# Editing an antibody Fv against a GntR family regulator

The target is a GntR family transcriptional regulator from Actinomycetes, possibly just one domain of it.

Target sequence: MPNRPADYLRVVNGITEQINSGELAVGDKLPTYAQLADQYSVSVSTAQAALRILRDRGLVEGQQGKGTFVAEH

Starting Fv, with VH and VL each numbered sequentially: VH: DVQLQESGPGLVKPSQSLSLTCTVTGYSITSVNKWNWIRQFPGNELEWMGYIEYDGYISYNPSLKSRISITRDTSKNQFFLQLNPVTTEDTATYYCARSRFFPGILDYWGQGTLVTVSA VL: DIKMTQSPSLMSASPGEKVTMTCSASSSVSLFYWYQQKPRSSPKPWIYLASNLASGVPARFSGSGSGTSYSLTISSMEAEDAATYYCQQSKRGISTFGAGTKLEIK

This is the structural model for those sequences.
Amino acid sequence: MPNRPADYLRVVNGITEQINSGELAVGDKLPTYAQLADQYSVSVSTAQAALRILRDRGLVEGQQGKGTFVAEH
Amino acid sequence: DVQLQESGPGLVKPSQSLSLTCTVTGYSITSVNKWNWIRQFPGNELEWMGYIEYDGYISYNPSLKSRISITRDTSKNQFFLQLNPVTTEDTATYYCARSRFFPGILDYWGQGTLVTVSA
Amino acid sequence: DIKMTQSPSLMSASPGEKVTMTCSASSSVSLFYWYQQKPRSSPKPWIYLASNLASGVPARFSGSGSGTSYSLTISSMEAEDAATYYCQQSKRGISTFGAGTKLEIK
Repeated sequence: MPNRPADYLRVVNGITEQINSGELAVGDKLPTYAQLADQYSVSVSTAQAALRILRDRGLVEGQQGKGTFVAEH
Repeated sequence: DVQLQESGPGLVKPSQSLSLTCTVTGYSITSVNKWNWIRQFPGNELEWMGYIEYDGYISYNPSLKSRISITRDTSKNQFFLQLNPVTTEDTATYYCARSRFFPGILDYWGQGTLVTVSA
Repeated sequence: DIKMTQSPSLMSASPGEKVTMTCSASSSVSLFYWYQQKPRSSPKPWIYLASNLASGVPARFSGSGSGTSYSLTISSMEAEDAATYYCQQSKRGISTFGAGTKLEIK
């Protein structure tokens, strides 16, 4: 298949799989936007968009000034 | 329980192509991770060569970009390295290794295979 | 593009001594790792994200640093700690390693 997911979906899918497998546990802190951008080779704005999608899906939650964490669900 | 094993010819002539296979057991290469090639020169210096992600995204070391190809066969749970052309400076032990997105450390390595480039 | 410089290249320590080795990056990095390698073995994950011990790593190890300056410390040298230690950074999907610090037991 020549189709690849858009870069923000690549980040969303990667984090979702780690949460579903238990590699990221409830309450674990996710890497910063800059760390995600470096890890996935994407822009910071792409990393931000990905985390917004994860938040909208209830998989993560933000604390302003403290970062993003795996949500209880 | 995840294991990686390198295989391929141990001797390659200059100007020819180096081709290696990494066979992965205990984990699917289409699961959300990165599948890396790293080499270790005589004198023990390590060089990251590149990776292929679960969905086929590829990153190469810029110093190798004109000579390197990383591919995979998901039906055999294998990924491959091709380096073409090679010189004697490409003599090294070649490792395949897994890294996760989080944490991004290289957590499982193969045992390594020595490739000697010699006339 | 980012050069990782490890210092010293070779060092020795007696059992019980505190050991500190350093790794410098030529520009600021945020993804930083350490590996331990013993002869005829593959490198092992040791410290991730500068300061977190990988599974099975003894508590006498610690890592610190940020930006361009990082260190690995062993609070009390044990014979089994004799190995070569490599630092690694990743930026924009591209990784580089330091040249290694070989640590020997006296």

Every structure here is computed, and any gain, loss or lack of change is likewise an estimate rather than a measurement.

## Trial 1

With VL p.Leu31Gly, predicted affinity is lower. This CDR-L1 leucine lies against the target's helical residues Gln35, Asp38 and Gln39. Glycine has no side chain to cover them, which probably matters, although the variant yields no reliable pose to inspect.

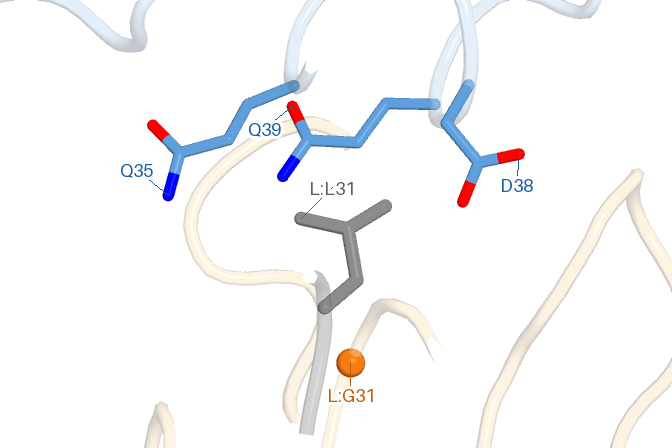
VL p.Leu31Gly beside target Gln35, Asp38 and Gln39, with the old side chain gray, the new residue orange and the target blue. The close-ups each come from a single predicted structure, whose polar contacts are dashed; the text goes by what most predictions agree on, which may be fewer bonds.

## Trial 2

VL p.Leu31Pro is far inferior by the score. Again the pose is uncertain. Proline lacks leucine's reach, constrains the backbone and removes an amide hydrogen, so it may both give up the packing and distort CDR-L1.

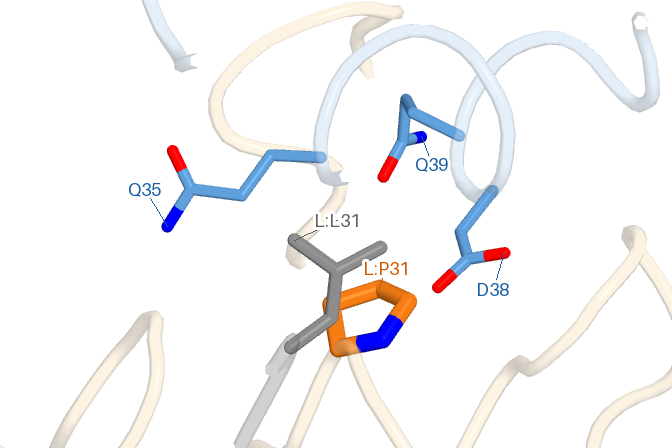
VL p.Leu31Pro with target Gln35, Asp38 and Gln39.

## Trial 3

VL p.Leu31Val lowers predicted affinity. Valine still meets target Gln35 but no longer covers Asp38 or Gln39. Nearby hydrogen bonds rearrange: VL Ser30 loses its bond to target Asp38, for example, while VL Ser90 gains one. Hydrophobicity alone seems insufficient without leucine's length, and VL Leu31 stays.

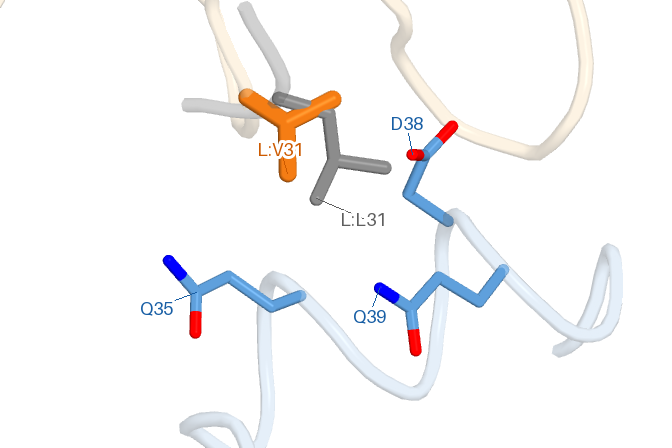
VL p.Leu31Val with target Gln35, Asp38 and Gln39.

## Trial 4

The combination VH p.Tyr57Phe + VL p.Arg92Glu + VL p.Gly93Arg is inferior by the score. In CDR-H2, phenylalanine keeps the packing on target Arg4 but loses Arg10. In CDR-L3, Glu92 keeps a backbone hydrogen bond to target Asp38 and drops the one to Ser41.

VL Arg93 bonds to target Ser41, but gives up glycine's backbone bond to Asp38 and brings positive charge near Arg4. No single edit can be blamed, and none is kept.

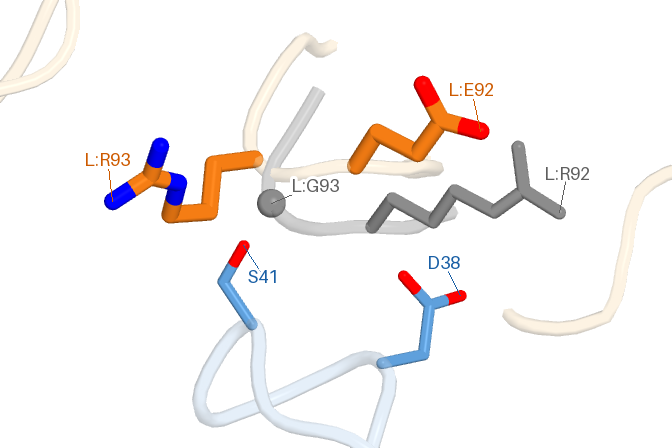
VL p.Arg92Glu + VL p.Gly93Arg with target Asp38 and Ser41.

## Trial 5

Predicted affinity is lower for VL p.Tyr33His. This CDR-L1 tyrosine only grazes target Gln39, and the histidine variant cannot be placed with confidence. So little contact does not explain the loss; the larger ring may help support the binder's own loops.

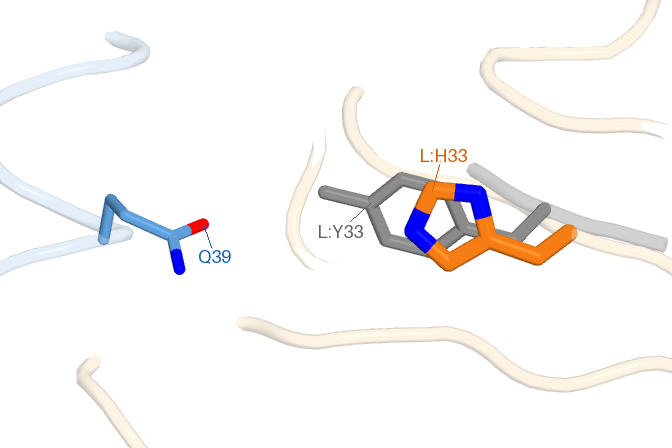
VL p.Tyr33His near target Gln39.

## Trial 6

VL p.Ser30Gly comes out inferior by the score. The CDR-L1 serine hydrogen-bonds to target Asp38 and makes a backbone hydrogen bond with Gln35. Glycine has no dependable pose, but losing the hydroxyl and loosening the loop are both plausible costs.

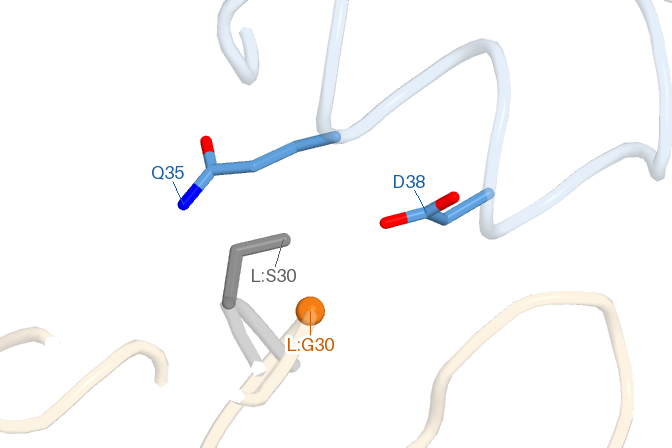
VL p.Ser30Gly with target Gln35 and Asp38.

## Trial 7

VL p.Tyr33Met gives lower predicted affinity. No trustworthy pose emerges to compare with tyrosine's light touch on target Gln39. A flexible hydrophobic chain apparently cannot stand in for the phenolic ring, and the starting sequence remains the working design.

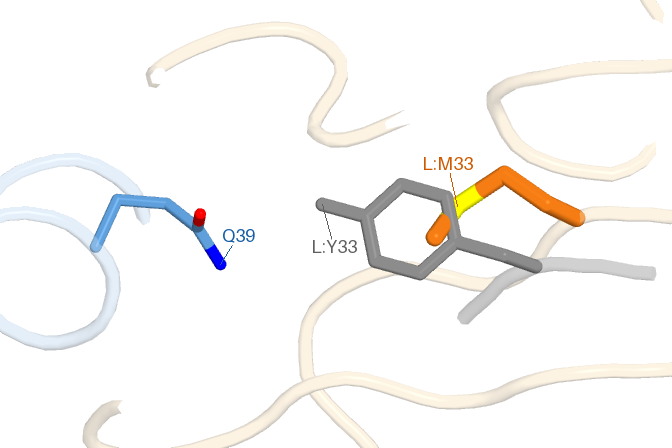
VL p.Tyr33Met near target Gln39.

## Trial 8

With VH p.Val32Leu + VH p.Asn33Ser + VL p.Leu49Phe, predicted affinity is higher. In CDR-H1, Leu32 retains valine's packing on target Gly14 and Glu17 and extends it to Gln18. A helical glycine leaves an open patch that a nonpolar side chain can cover. VH position 33 has no persistent target contact before or after.

In CDR-L2, Phe49 rests on target Pro31, a natural partner for an aromatic ring, whereas leucine only brushed Gln35. Some contacts disappear, including that of VH Tyr57 with target Arg10. The added packing may outweigh them, but credit cannot be divided. All three edits enter the working design.

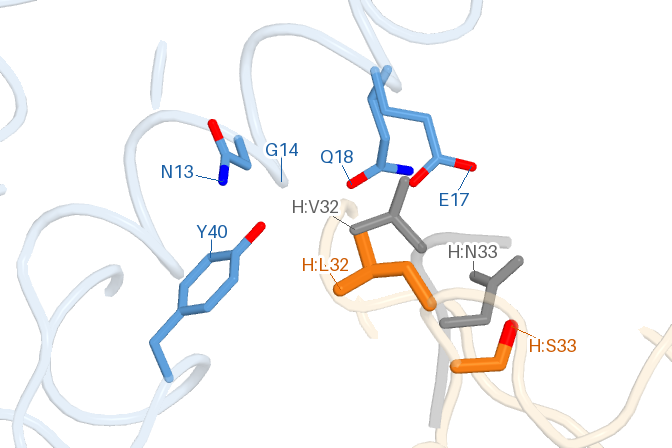
VH p.Val32Leu + VH p.Asn33Ser with target Asn13, Gly14, Glu17, Gln18 and Tyr40.

## Trial 9

VH p.Arg100Asn makes predicted affinity much lower. The CDR-H3 arginine lies along target Gln18 and forms a salt bridge with the loop residue Glu23. Short, neutral asparagine scarcely reaches Glu23, and VL Phe49 also loses target Pro31. Charge and length both appear useful here, so arginine stays.

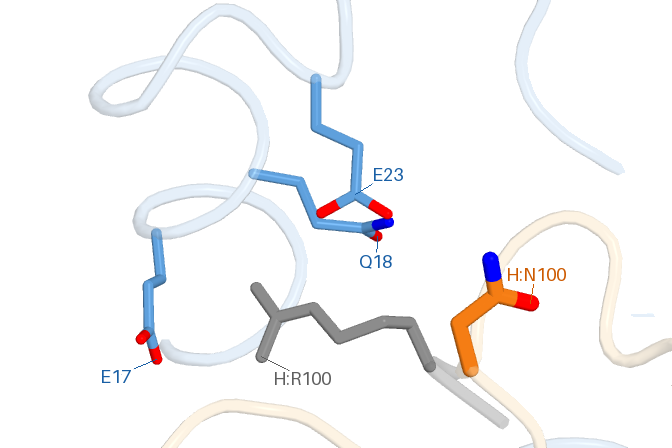
VH p.Arg100Asn with target Glu17, Gln18 and Glu23.

## Trial 10

VH p.Leu32Ile is inferior by the score. Isoleucine meets the same target residues, Gly14, Glu17 and Gln18, and CDR-L3 even gains backbone hydrogen bonds, so the contacts do not account for the result. Branching nearer the backbone may simply fit less well.

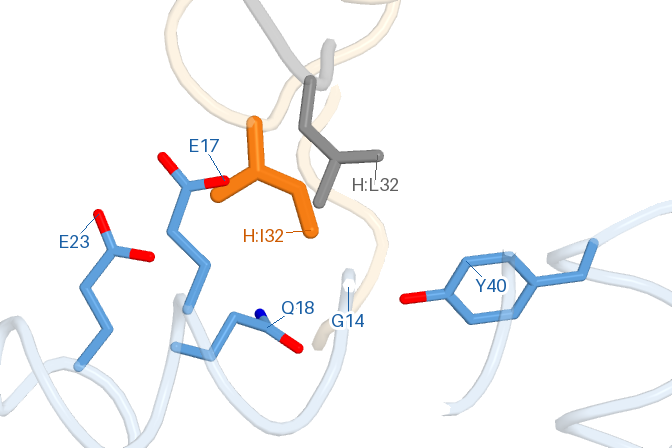
VH p.Leu32Ile with target Gly14, Glu17, Gln18, Glu23 and Tyr40.

## Trial 11

VL p.Ser30Asn is superior by the score. Asparagine preserves serine's hydrogen bonds to target Gln35 and Asp38 and adds packing against Ala34 and Gln35. In CDR-L3, Lys91 and Arg92 regain contact with target Asp38, and Gly93 makes a backbone bond to Ser41. The larger amide seems to fill space without sacrificing polar interactions, and it joins the working design.

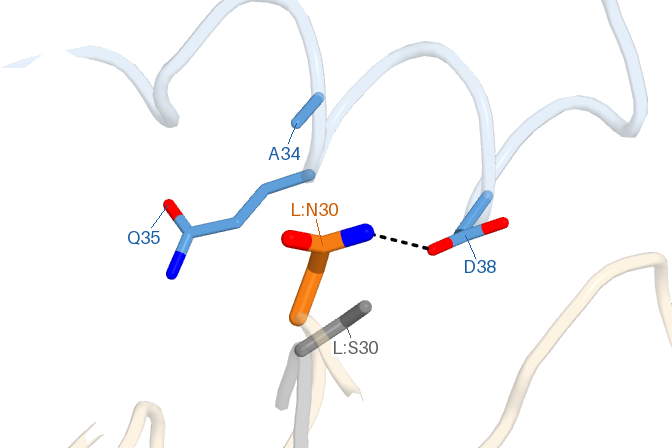
VL p.Ser30Asn with target Ala34, Gln35 and Asp38.

## Trial 12

Predicted affinity is far lower with VH p.Pro103Leu. The CDR-H3 proline makes a backbone hydrogen bond with target Gln39, which leucine hardly contacts. Neighbouring VH Phe102 also shifts its backbone bond from target Gln18 to Gln39. Proline probably holds the loop in a suitable shape, and it is retained.

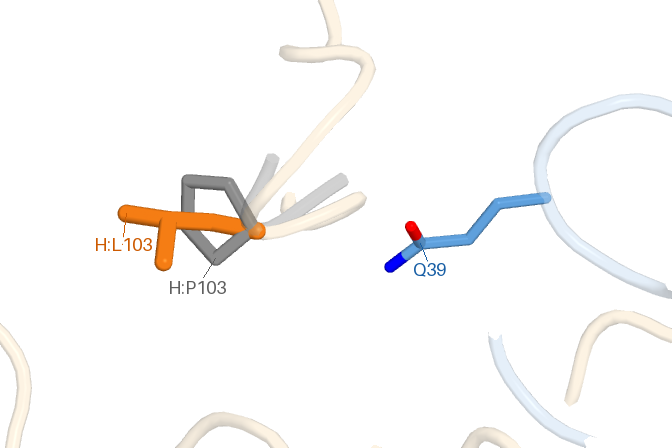
VH p.Pro103Leu near target Gln39.

## Trial 13

VL p.Tyr33Ser proves far inferior by the score. Tyrosine's marginal contact with target Gln39 vanishes, which seems too little to explain such a drop. Together with histidine and methionine, serine suggests that the full tyrosine side chain has a structural role within the Fv.

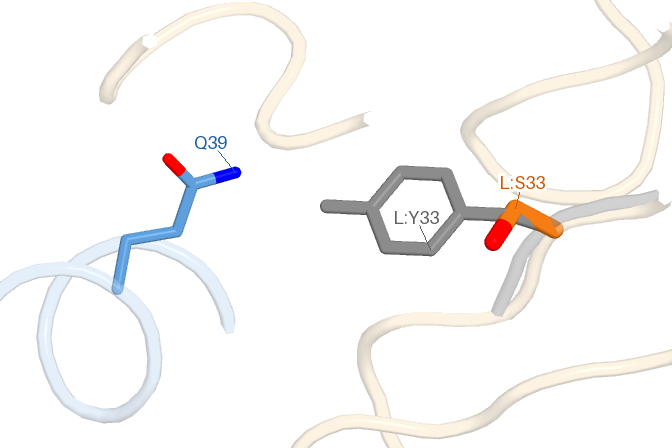
VL p.Tyr33Ser near target Gln39.

## Trial 14

For VH p.Leu32Tyr, predicted affinity is lower. The ring still covers target Gly14 and Glu17 but exchanges Gln18 for Asn13. Extra bulk moves the contact along the helix, apparently to a poorer fit.

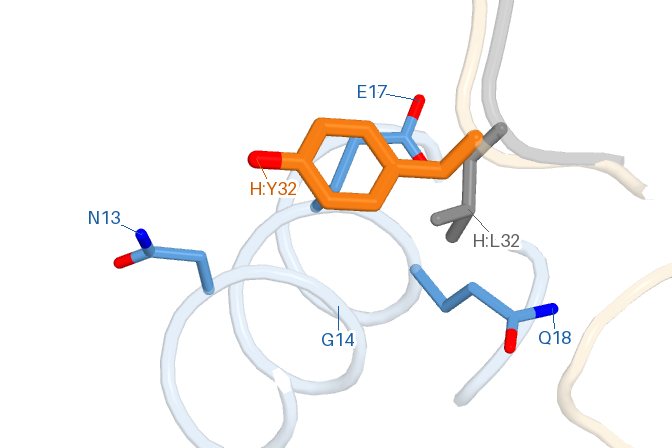
VH p.Leu32Tyr with target Asn13, Gly14, Glu17 and Gln18.

## Trial 15

VH p.Leu32Glu sends predicted affinity sharply lower. Of leucine's packing, only the contact with target Gly14 survives, and the new carboxylate sits close to Glu17. CDR-L3 loses contacts too. Repulsion on top of lost packing would explain why this costs more than isoleucine or tyrosine. VH Leu32 stays.

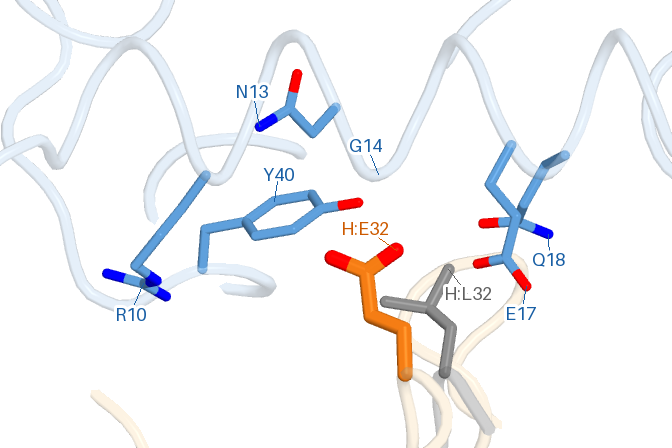
VH p.Leu32Glu with target Arg10, Asn13, Gly14, Glu17, Gln18 and Tyr40.

## Trial 16

VH p.Tyr57Arg yields higher predicted affinity. By now the CDR-H2 tyrosine packs only against target Arg4. Arginine forms a salt bridge with target Asp7 and lies along Arg10, while VH Arg100 adds a bridge to target Glu17.

The new positive charge is close to both Arg4 and Arg10 of the target. The salt bridges presumably outweigh that repulsion, perhaps helped by the nearby acidic VH Glu53 and Asp55. The working design takes this edit.

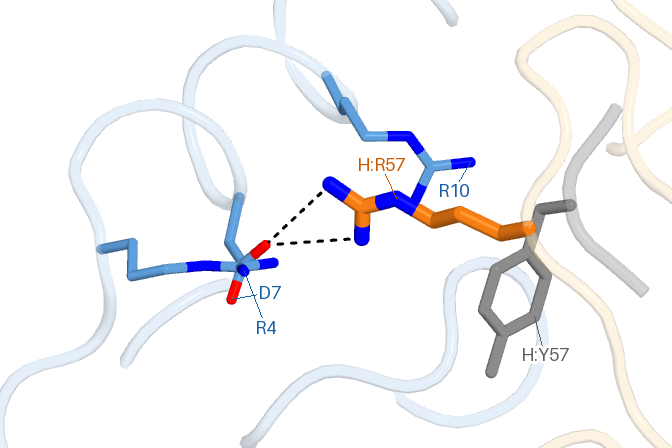
VH p.Tyr57Arg with target Arg4, Asp7 and Arg10.

## Trial 17

VH p.Leu32Ser + VH p.Glu53Asn + VL p.Ser90Asn is far inferior by the score. VH Ser32 replaces leucine's packing with a backbone hydrogen bond to target Glu17. In CDR-H2, Asn53 loses glutamate's salt bridge to target Arg10, and VH Asp55 loses its bridge as well. VL position 90, in CDR-L3, only skims target Asp38 either way. The VH edits are the likelier causes, though none is isolated, and all three are discarded.

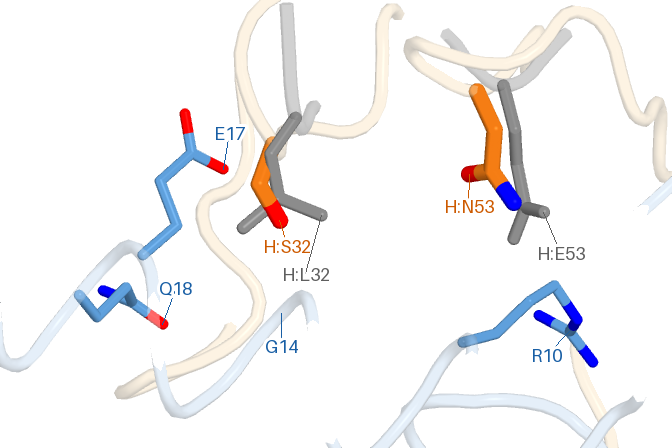
VH p.Leu32Ser + VH p.Glu53Asn with target Arg10, Gly14, Glu17 and Gln18.

## What the predictions favor

The best design is the one from trial 16, carrying VH p.Val32Leu + VH p.Asn33Ser + VH p.Tyr57Arg + VL p.Ser30Asn + VL p.Leu49Phe. It is far superior to the start by the score, and its interface is modelled with confidence.

Final Fv: VH: DVQLQESGPGLVKPSQSLSLTCTVTGYSITSLSKWNWIRQFPGNELEWMGYIEYDGRISYNPSLKSRISITRDTSKNQFFLQLNPVTTEDTATYYCARSRFFPGILDYWGQGTLVTVSA VL: DIKMTQSPSLMSASPGEKVTMTCSASSSVNLFYWYQQKPRSSPKPWIYFASNLASGVPARFSGSGSGTSYSLTISSMEAEDAATYYCQQSKRGISTFGAGTKLEIK

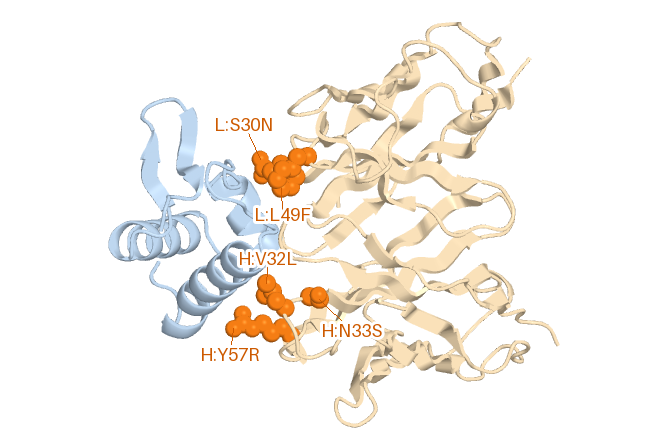
The final complex, with the target pale blue, the binder pale orange and the side chains that differ from the start as orange spheres.

Along the target helix from Asp7 to Gln18, the predictions favor matched charges beside a nonpolar contact. VH Arg57 pairs with target Asp7, and acidic VH Glu53 and Asp55 pair with Arg10. Leucine at VH 32 covers target Gly14, Glu17 and Gln18, while the long, basic VH Arg100 bridges Glu17 and Glu23.

Around target Ala34 to Tyr40, they favor close packing and hydrogen bonds. VL 30 suits a small polar side chain, with asparagine preferred, and VL 31 needs leucine's reach. VH Lys34 and Phe101 bond to target Gln39, and CDR-L3 meets Asp38. Aromatic VH Phe102 and VL Phe49 cover target Pro31, although neither is tested alone.

The predictions argue against an acid at VH 32, a short neutral residue at VH 100, and glycine, proline or valine at VL 31. They also discourage glycine at VL 30 and replacing VH Pro103 or VL Tyr33, two residues that seem to matter more than their modest target contacts suggest.